Minibinder design against bacterial ApaG

Target, ApaG: MSNDFNVGVSNTVQISVATRYIEEQSLPEQHKYVYSYTVSIFNQGIEDVQLLSRYWHITDANDKVQEVQGVGVVGEQPTIAPGEDYTYTSGTVMATPTGLMKGYYTMKSASGLQFDAEIPVFALVQPHALH

Starting binder: SAEEKIREFVEQLKSGKEDFSDIKIEAFKVLKKAAKNGSEEMKKLFKRFLLFVQNPENQSRDDLIEIFREMIKVLQ

Modelled complex:
């Protein structure tokens, strides 16, 4: 059945993620596995929201953790109108062919309310590791 | 044992009190090791787990419980 979240400020935006292994930039013999992730942020609220900052937590298959904290995304702090989305692609490098990412965006509504929009955990997987 | 930990994950999922993302991360740590040293059936089930987590849009606790129950069956 549904994974529906409680209604609240964190449910003002809906976040989806698609990932891709970038074979041409990866060097498995040097333990370098490159991935892209494309994030779509849909504003399902009634006010403009602005993305202020991002946080990522990345766990590889050796239980090593990378954390990323930064202002904006891809050099922007986009404002997303009600009923609109914002989509961007970025990348990461892991030392293993599988790992998990999670994080959040800190957002600010037009009324001035700041809130964290959670990004549910998703897997980064080299296709060869699955098949 | 991996079987004992997977049973704990099932109970955590059923209770609904544990954070869904935390369960997936902790399960990943346990399942990676179990699959590396396990049967072909266990490796296939680990791949199912990864595919389940790879698509966050349609993840349900019940679907993950089913994957874990199949793993328990293989590990018995």
């Amino acid at each position: 059945m549904s994974n529906d979240f409680n209604v609240g400020v964190s449910n003002t935006v809906q976040i989806s993620v698609a990932t891709r292994y970038i074979e041409e930039q990866s060097l498995p013999e040097q333990h370098k596995y490159v991935y892209s992730y494309t994030v779509s942020i849909f504003n399902q609220g009634i006010e403009d929201v602005q993305l202020l900052s991002r946080y990522w937590h990345i766990t590889d298959a050796n239980d090593k953790v990378q954390e990323v904290q930064g202002v904006g995304v891809v050099g922007e702090q986009p404002t997303i109108a009600p009923g609109e989305d914002y989509t961007y692609t970025s990348g990461t490098v892991m030392a293993t062919p599988t790992g998990l990412m999670k994080g959040y965006y800190t957002m600010k509504s037009a009324s001035g309310l700041q809130f964290d929009a959670e990004i549910p955990v998703f897997a980064l997987v080299q296709p060869h590791a699955l098949h | 044992s991996a079987e004992e930990k997977i049973r704990e994950f099932v109970e955590q999922l059923k209770s609904g009190k544990e954070d869904f993302s935390d369960i997936k991360i902790e399960a990943f740590k346990v399942l990676k090791k179990a699959a590396k040293n396990g049967s072909e059936e266990m490796k296939k089930l680990f791949k199912r787990f990864l595919l389940f987590v790879q698509n966050p849009e349609n993840q349900s606790r019940d679907d993950l419980i089913e994957i874990f129950r199949e793993m328990i069956k293989v590990l018995q």

All structures and binding outcomes here were computed by prediction, not measured.

1. K29R+K47N. In the starting binder, the initial baseline, Lys29 (helix 2) packed against target Asp63 and Lys47 (helix 3) against target Leu130. Predicted affinity was about the same, and the baseline stayed. Arg29 only grazed Asp63, while Asn47 kept Leu130 and hydrogen-bonded to the backbone of target His131. Binder Gln54 also reached target Val125. Gains and losses may have cancelled.

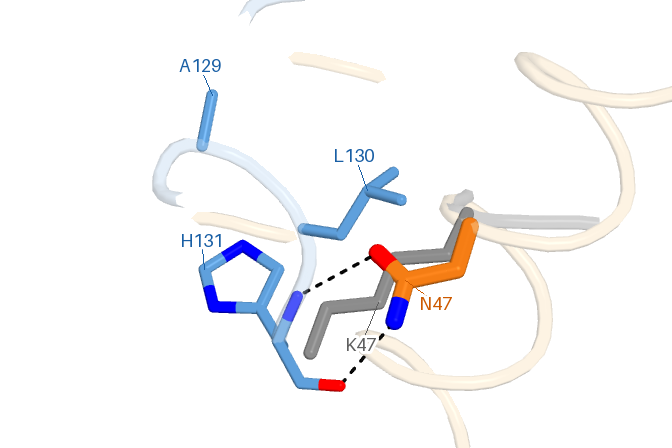
K47N near target Ala129, Leu130 and His131, with the old side chain gray, the new one orange and target residues blue. Here and below, any dashes link polar atoms that lie close in one sampled model; the text counts only contacts that most of the models share.

2. K32H+E57Q. Binder Lys32, on helix 2, rested on target Ala61, and Glu57, in a loop, had no steady partner. The modelled complex was tighter, and this variant became the baseline. His32 added a hydrogen bond to the Ala61 backbone, and Gln57 made one to the backbone of target Ile15. Either could explain the gain.

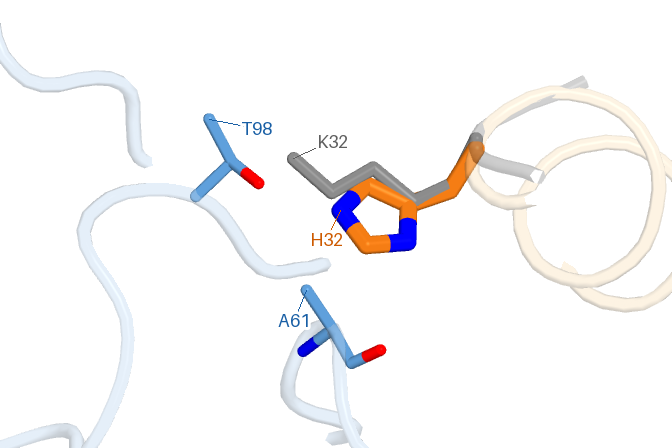
K32H beside target Ala61 and Thr98.

3. L50S. Binder Leu50, on helix 3, packed against target Val125 and Leu130. The variant was predicted to bind far worse, with no reliable placement on the target. A small polar serine probably could not cover these nonpolar loop residues.

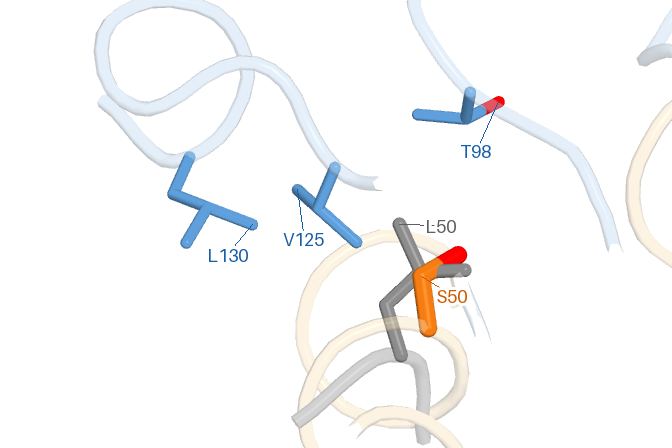
L50S with target Thr98, Val125 and Leu130.

4. K29P+K47L. Binder Lys29 lay against target Asp63, while Lys47 touched target Leu130 and, in this baseline, hydrogen-bonded to the His131 backbone. The pair probably impaired binding, according to the prediction. Pro29 still met Asp63, but Leu47 contacted target Ala129 in place of lysine's partners. The lost contacts or proline's strain on helix 2 could have been responsible.

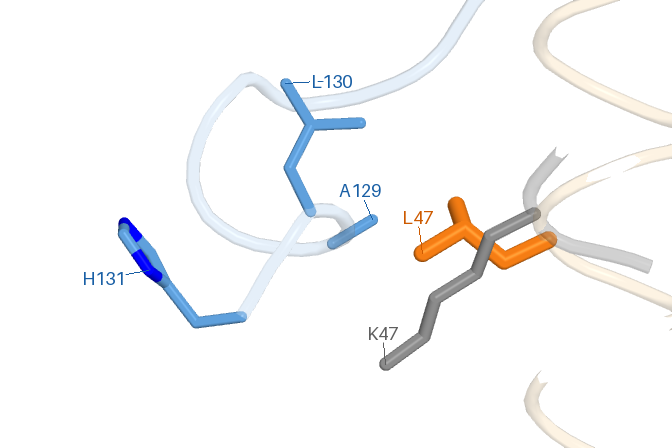
K47L with target Ala129, Leu130 and His131.

5. H32I+Q54L. Binder His32 hydrogen-bonded to the backbone of target Ala61, and Gln54, on helix 3, brushed target Thr19, Phe122, Ala123 and Val125. Following these mutations, predicted binding fell sharply and the binder's position became uncertain. Neither new side chain can hydrogen-bond, which may have mattered at either site.

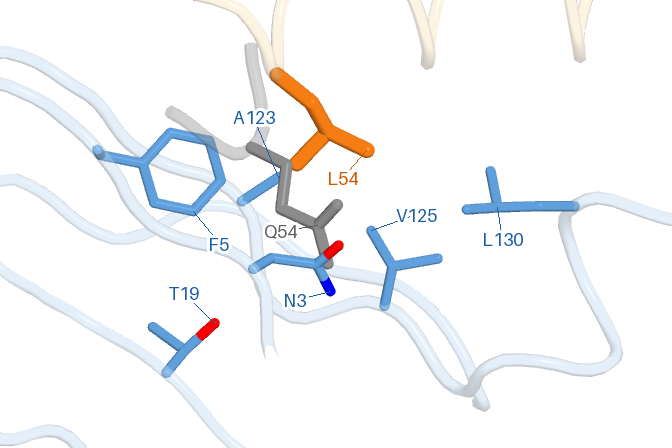
Q54L among target residues including Thr19, Ala123 and Val125.

6. F28V+L50F. Binder Phe28, on helix 2, covered target Ala61, Thr98, Gly99 and Leu100, and Leu50 met target Val125 and Leu130. Computed affinity dropped far below the baseline, and no convincing arrangement emerged. Both sites remained hydrophobic, so shape was the likelier problem: valine may have left a gap, or phenylalanine may have crowded the target loop.

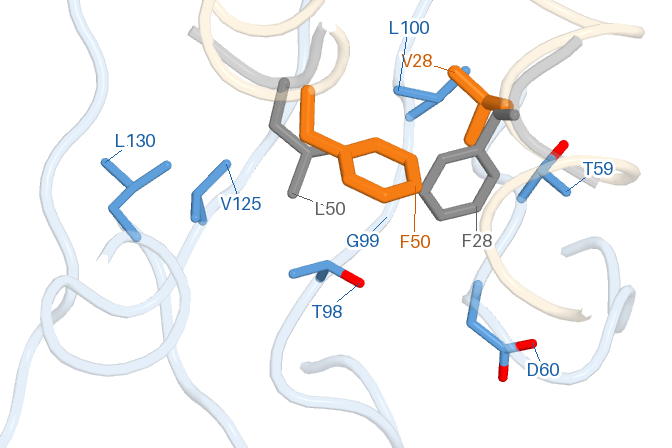
F28V+L50F laid onto the earlier design's pose, with target residues including Gly99, Leu100, Val125 and Leu130.

7. K47Y+Q54K. Binder Lys47 contacted target Leu130 and His131, while Gln54 made only glancing contacts around target Thr19 and Val125. The complex was predicted to hold more tightly, and both mutations entered the baseline. Tyr47 spread across target Val125 and Pro127 through Leu130. Lys54 packed on Val125 and hydrogen-bonded to the Thr19 backbone, and binder Gln57 reached target Ser16. These gains apparently outweighed losses on helix 2: Ser21's hydrogen bond to target Val121, Asp22's salt bridge to target Lys102, and Lys29's contact with target Asp63.

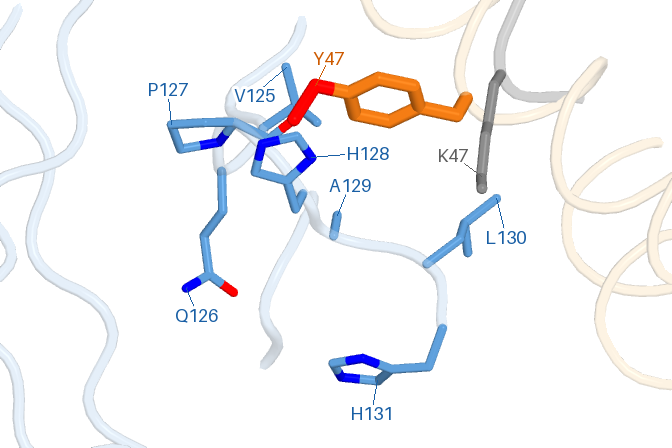
K47Y along target Val125 through His131.

8. K24P. Binder Lys24, on helix 2, packed against target Val121. The variant bound worse in the prediction. Pro24 kept that contact and binder Asp22 regained its salt bridge, although Lys54 left target Val125. Proline lacks a backbone NH and probably disturbed the helix.

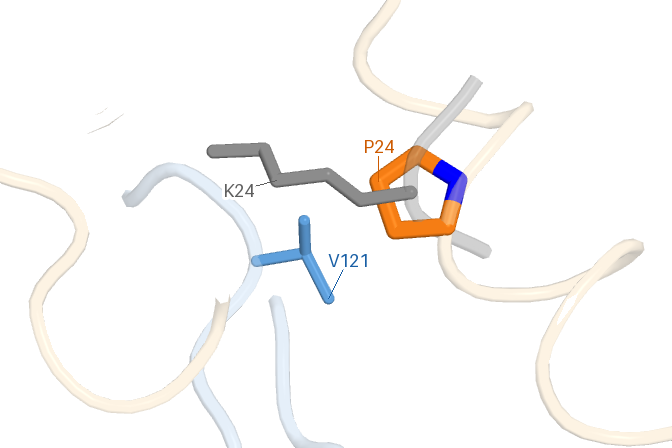
K24P beside target Val121.

9. K24A. This mutation replaced the same lysine, still resting on target Val121. The prediction indicated that it probably improved binding greatly, and it joined the baseline. Ala24 only skimmed target Leu100 and Val121, but its neighbours engaged: Ser21 recovered its hydrogen bond, Asp22 recovered its salt bridge, and Ile25 reached target Thr59. Binder Lys54 lost its bond to target Thr19. A small residue that, unlike proline, favors helices may have let helix 2 seat better.

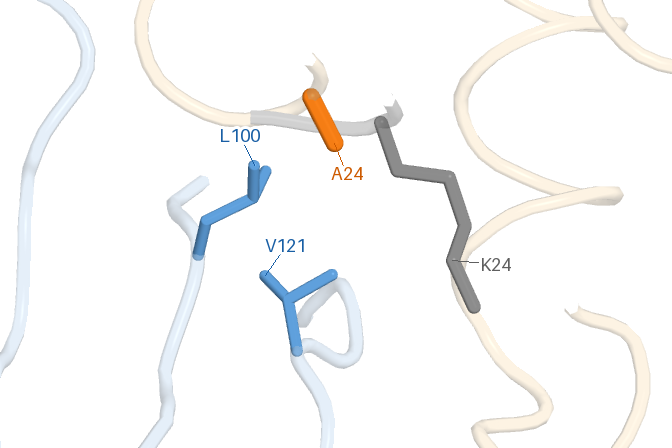
K24A with target Leu100 and Val121.

10. K43R. Binder Lys43, on helix 3, had no steady target contact. Following the mutation, modelled binding was essentially unchanged, and the baseline was retained. Arg43 just reached target Leu130, and binder Asp19 no longer sat near the like charge of target Glu118. A conservative swap at the rim seemed to matter little.

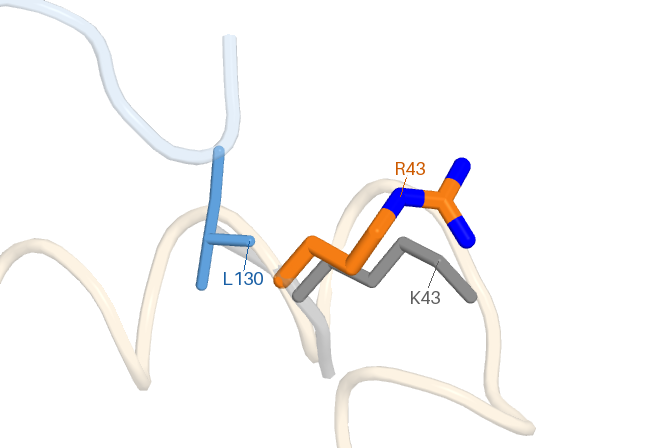
K43R near target Leu130.

11. Y47F+Q57E. Binder Tyr47 packed on target Val125, Ala129 and Leu130 and hydrogen-bonded to the Pro127 backbone, while Gln57 bonded to the backbone of target Ile15. Predicted affinity decreased. Phe47 preserved the packing but had no hydroxyl to bond with, and Glu57 lost steady contact. New hydrogen bonds from binder Lys54 to target Thr19 and binder Gln59 to target Val121 apparently did not compensate for one or both losses.

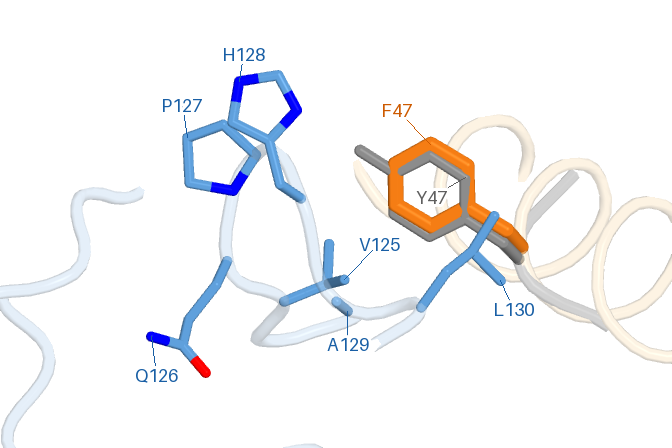
Y47F along target Val125 through Leu130.

12. D22P+Q59N. Binder Asp22 formed the salt bridge with target Lys102, and Gln59, in a loop, packed on target Pro120. The computed complex was much weaker. Neither replacement held a steady contact, and binder Ile25 and Phe28 lost target Thr59 and Asp60, respectively. Losing the charge, straining helix 2 or shortening residue 59 could each have contributed.

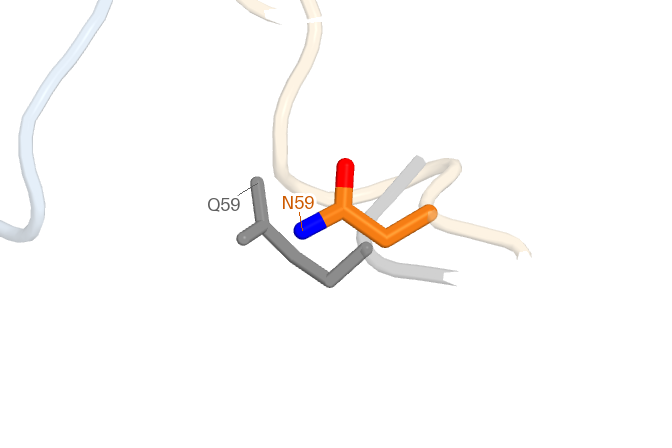
Q59N with the old binder laid onto the new pose and no target residue close enough to draw.

13. S21E. Binder Ser21 packed on target Val121 and hydrogen-bonded to its backbone. The variant was expected to bind far worse. Glu21 still touched Val121, but lost the bond and brought its negative charge near target Glu118. Binder Ile25 also lost target Thr59 and Val121. Repulsion and extra bulk probably unsettled this end of helix 2.

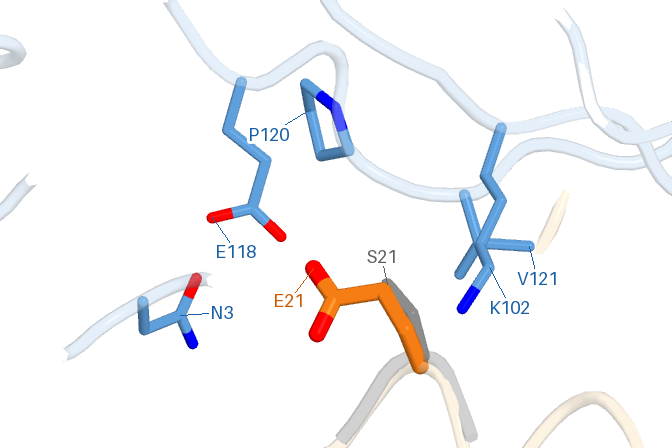
S21E among target residues including Lys102, Glu118 and Val121.

14. F28L. Binder Phe28 spanned target Asp60, Ala61, Thr98, Gly99 and Leu100. Judging by the prediction, the mutation probably impaired binding severely. Leu28 lost Asp60 and Thr98, binder His32 lost its hydrogen bond, and Ile25 left target Val121. A salt bridge from binder Lys29 to target Asp63 and fresh packing on target Leu130 did not offset this. The patch appeared to need a broad, flat ring, consistent with the earlier valine variant.

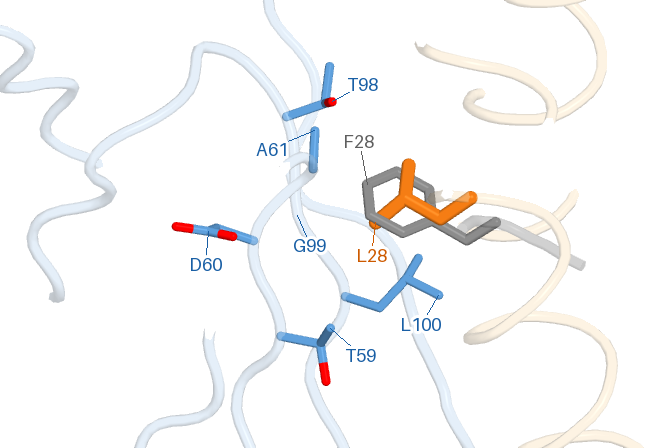
F28L over target Thr59 through Ala61 and Thr98 through Leu100.

15. D22N+K29N. Binder Asp22 paired with target Lys102, and Lys29 lay against target Asp63. Following these mutations, predicted binding was much poorer. Asn22 kept a hydrogen bond to Lys102 and Asn29 still touched Asp63, while binder Ile25 lost target Thr59 and Lys54 regained its bond to target Thr19. Neutralizing residues that faced opposite charges was a plausible cause, as was asparagine's poor fit to helices.

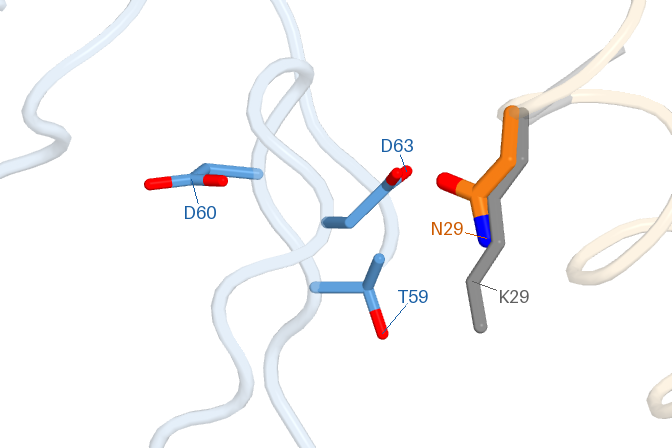
K29N near target Thr59, Asp60 and Asp63.

16. L50V+K54R. Binder Leu50 packed on target Thr98 and Val125, and Lys54 also on Val125. Modelled affinity fell below the baseline. Val50 no longer reached Thr98, whereas Arg54 kept Val125 and bonded to the backbone of target Thr19. The shorter valine was the likelier cause, though it was not tested alone.

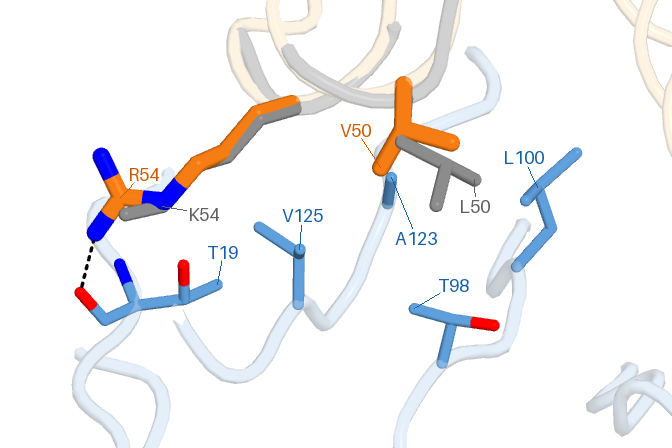
L50V+K54R with target Thr19, Thr98, Leu100, Ala123 and Val125.

17. S21I+Y47T. Binder Ser21 hydrogen-bonded to the backbone of target Val121, and Tyr47 lay along the target loop, bonded to the Pro127 backbone. The complex was predicted to be far weaker, and the binder could not be placed with confidence. Isoleucine cannot make serine's bond, and threonine is probably too short to cover the loop, so either could have been responsible.

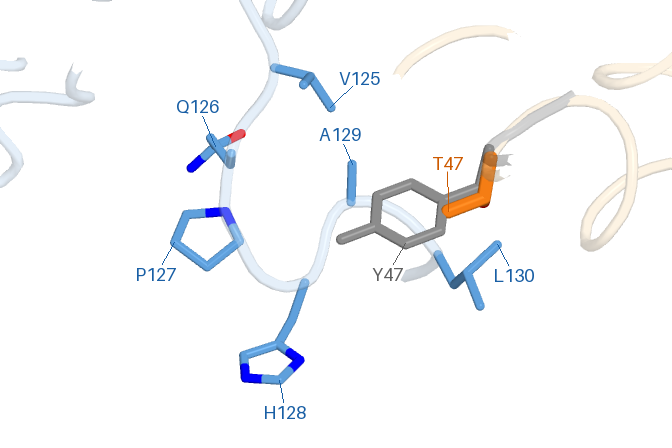
Y47T laid onto the earlier design's pose, with target Val125 through Leu130.

18. P56F. Binder Pro56, in the loop after helix 3, packed on target Val17, Pro120 and Phe122. The variant was predicted to bind worse. Phe56 kept those partners and added target Ile119, so the contacts did not explain the decline. Proline's rigidity may have helped shape the loop.

The best design was variant 9, carrying K24A+K32H+K47Y+Q54K+E57Q. It had a confidently modelled interface and was predicted to bind far better than the starting binder.

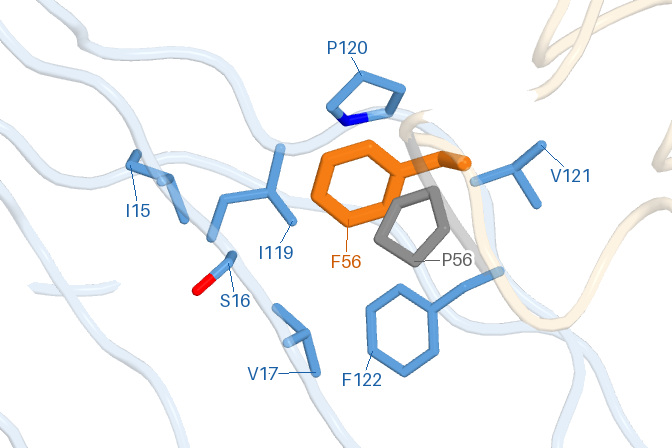
P56F among target residues including Val17, Ile119, Pro120 and Phe122.

Final binder: SAEEKIREFVEQLKSGKEDFSDIAIEAFKVLHKAAKNGSEEMKKLFYRFLLFVKNPQNQSRDDLIEIFREMIKVLQ

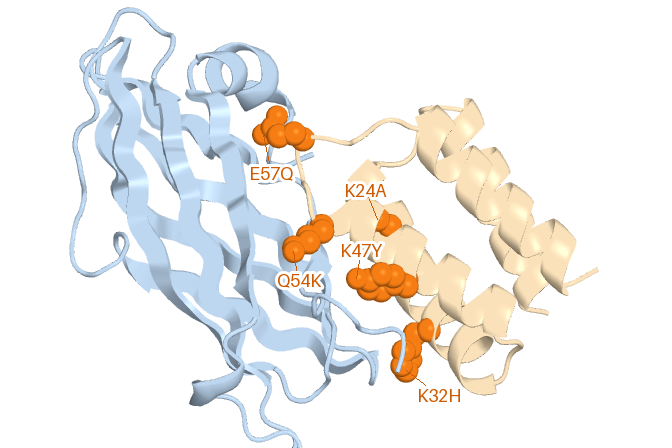
The whole final complex, with the target pale blue, the binder pale orange and side chains that differ from the start as orange spheres.

The predictions favored well-fitted hydrophobic side chains at the centre of the interface. Single mutations supported Phe28 over target Ala61 and Thr98 through Leu100, Leu50 against target Val125, and Pro56 by target Pro120 and Phe122. Binder Ile25 and Val53, never mutated, completed the packing around target Leu100 and Val121 through Ala123. Beside target Val121, the preference was for small residues: serine at binder position 21 for its hydrogen bond, and alanine at 24.

Around this centre, the favored designs had side chains that could bond to the target's backbone: His32 at Ala61, Tyr47 at Pro127 and Gln57 at Ile15. They also kept Asp22 opposite target Lys102, Lys29 by target Asp63 and Lys54 on target Val125. These preferences were less certain because they came from paired mutations.

The predictions argued against proline in helix 2, a larger acidic residue at binder position 21 near target Glu118, a smaller side chain at 28 or 50, and removal of the polar groups that reach the target's backbone.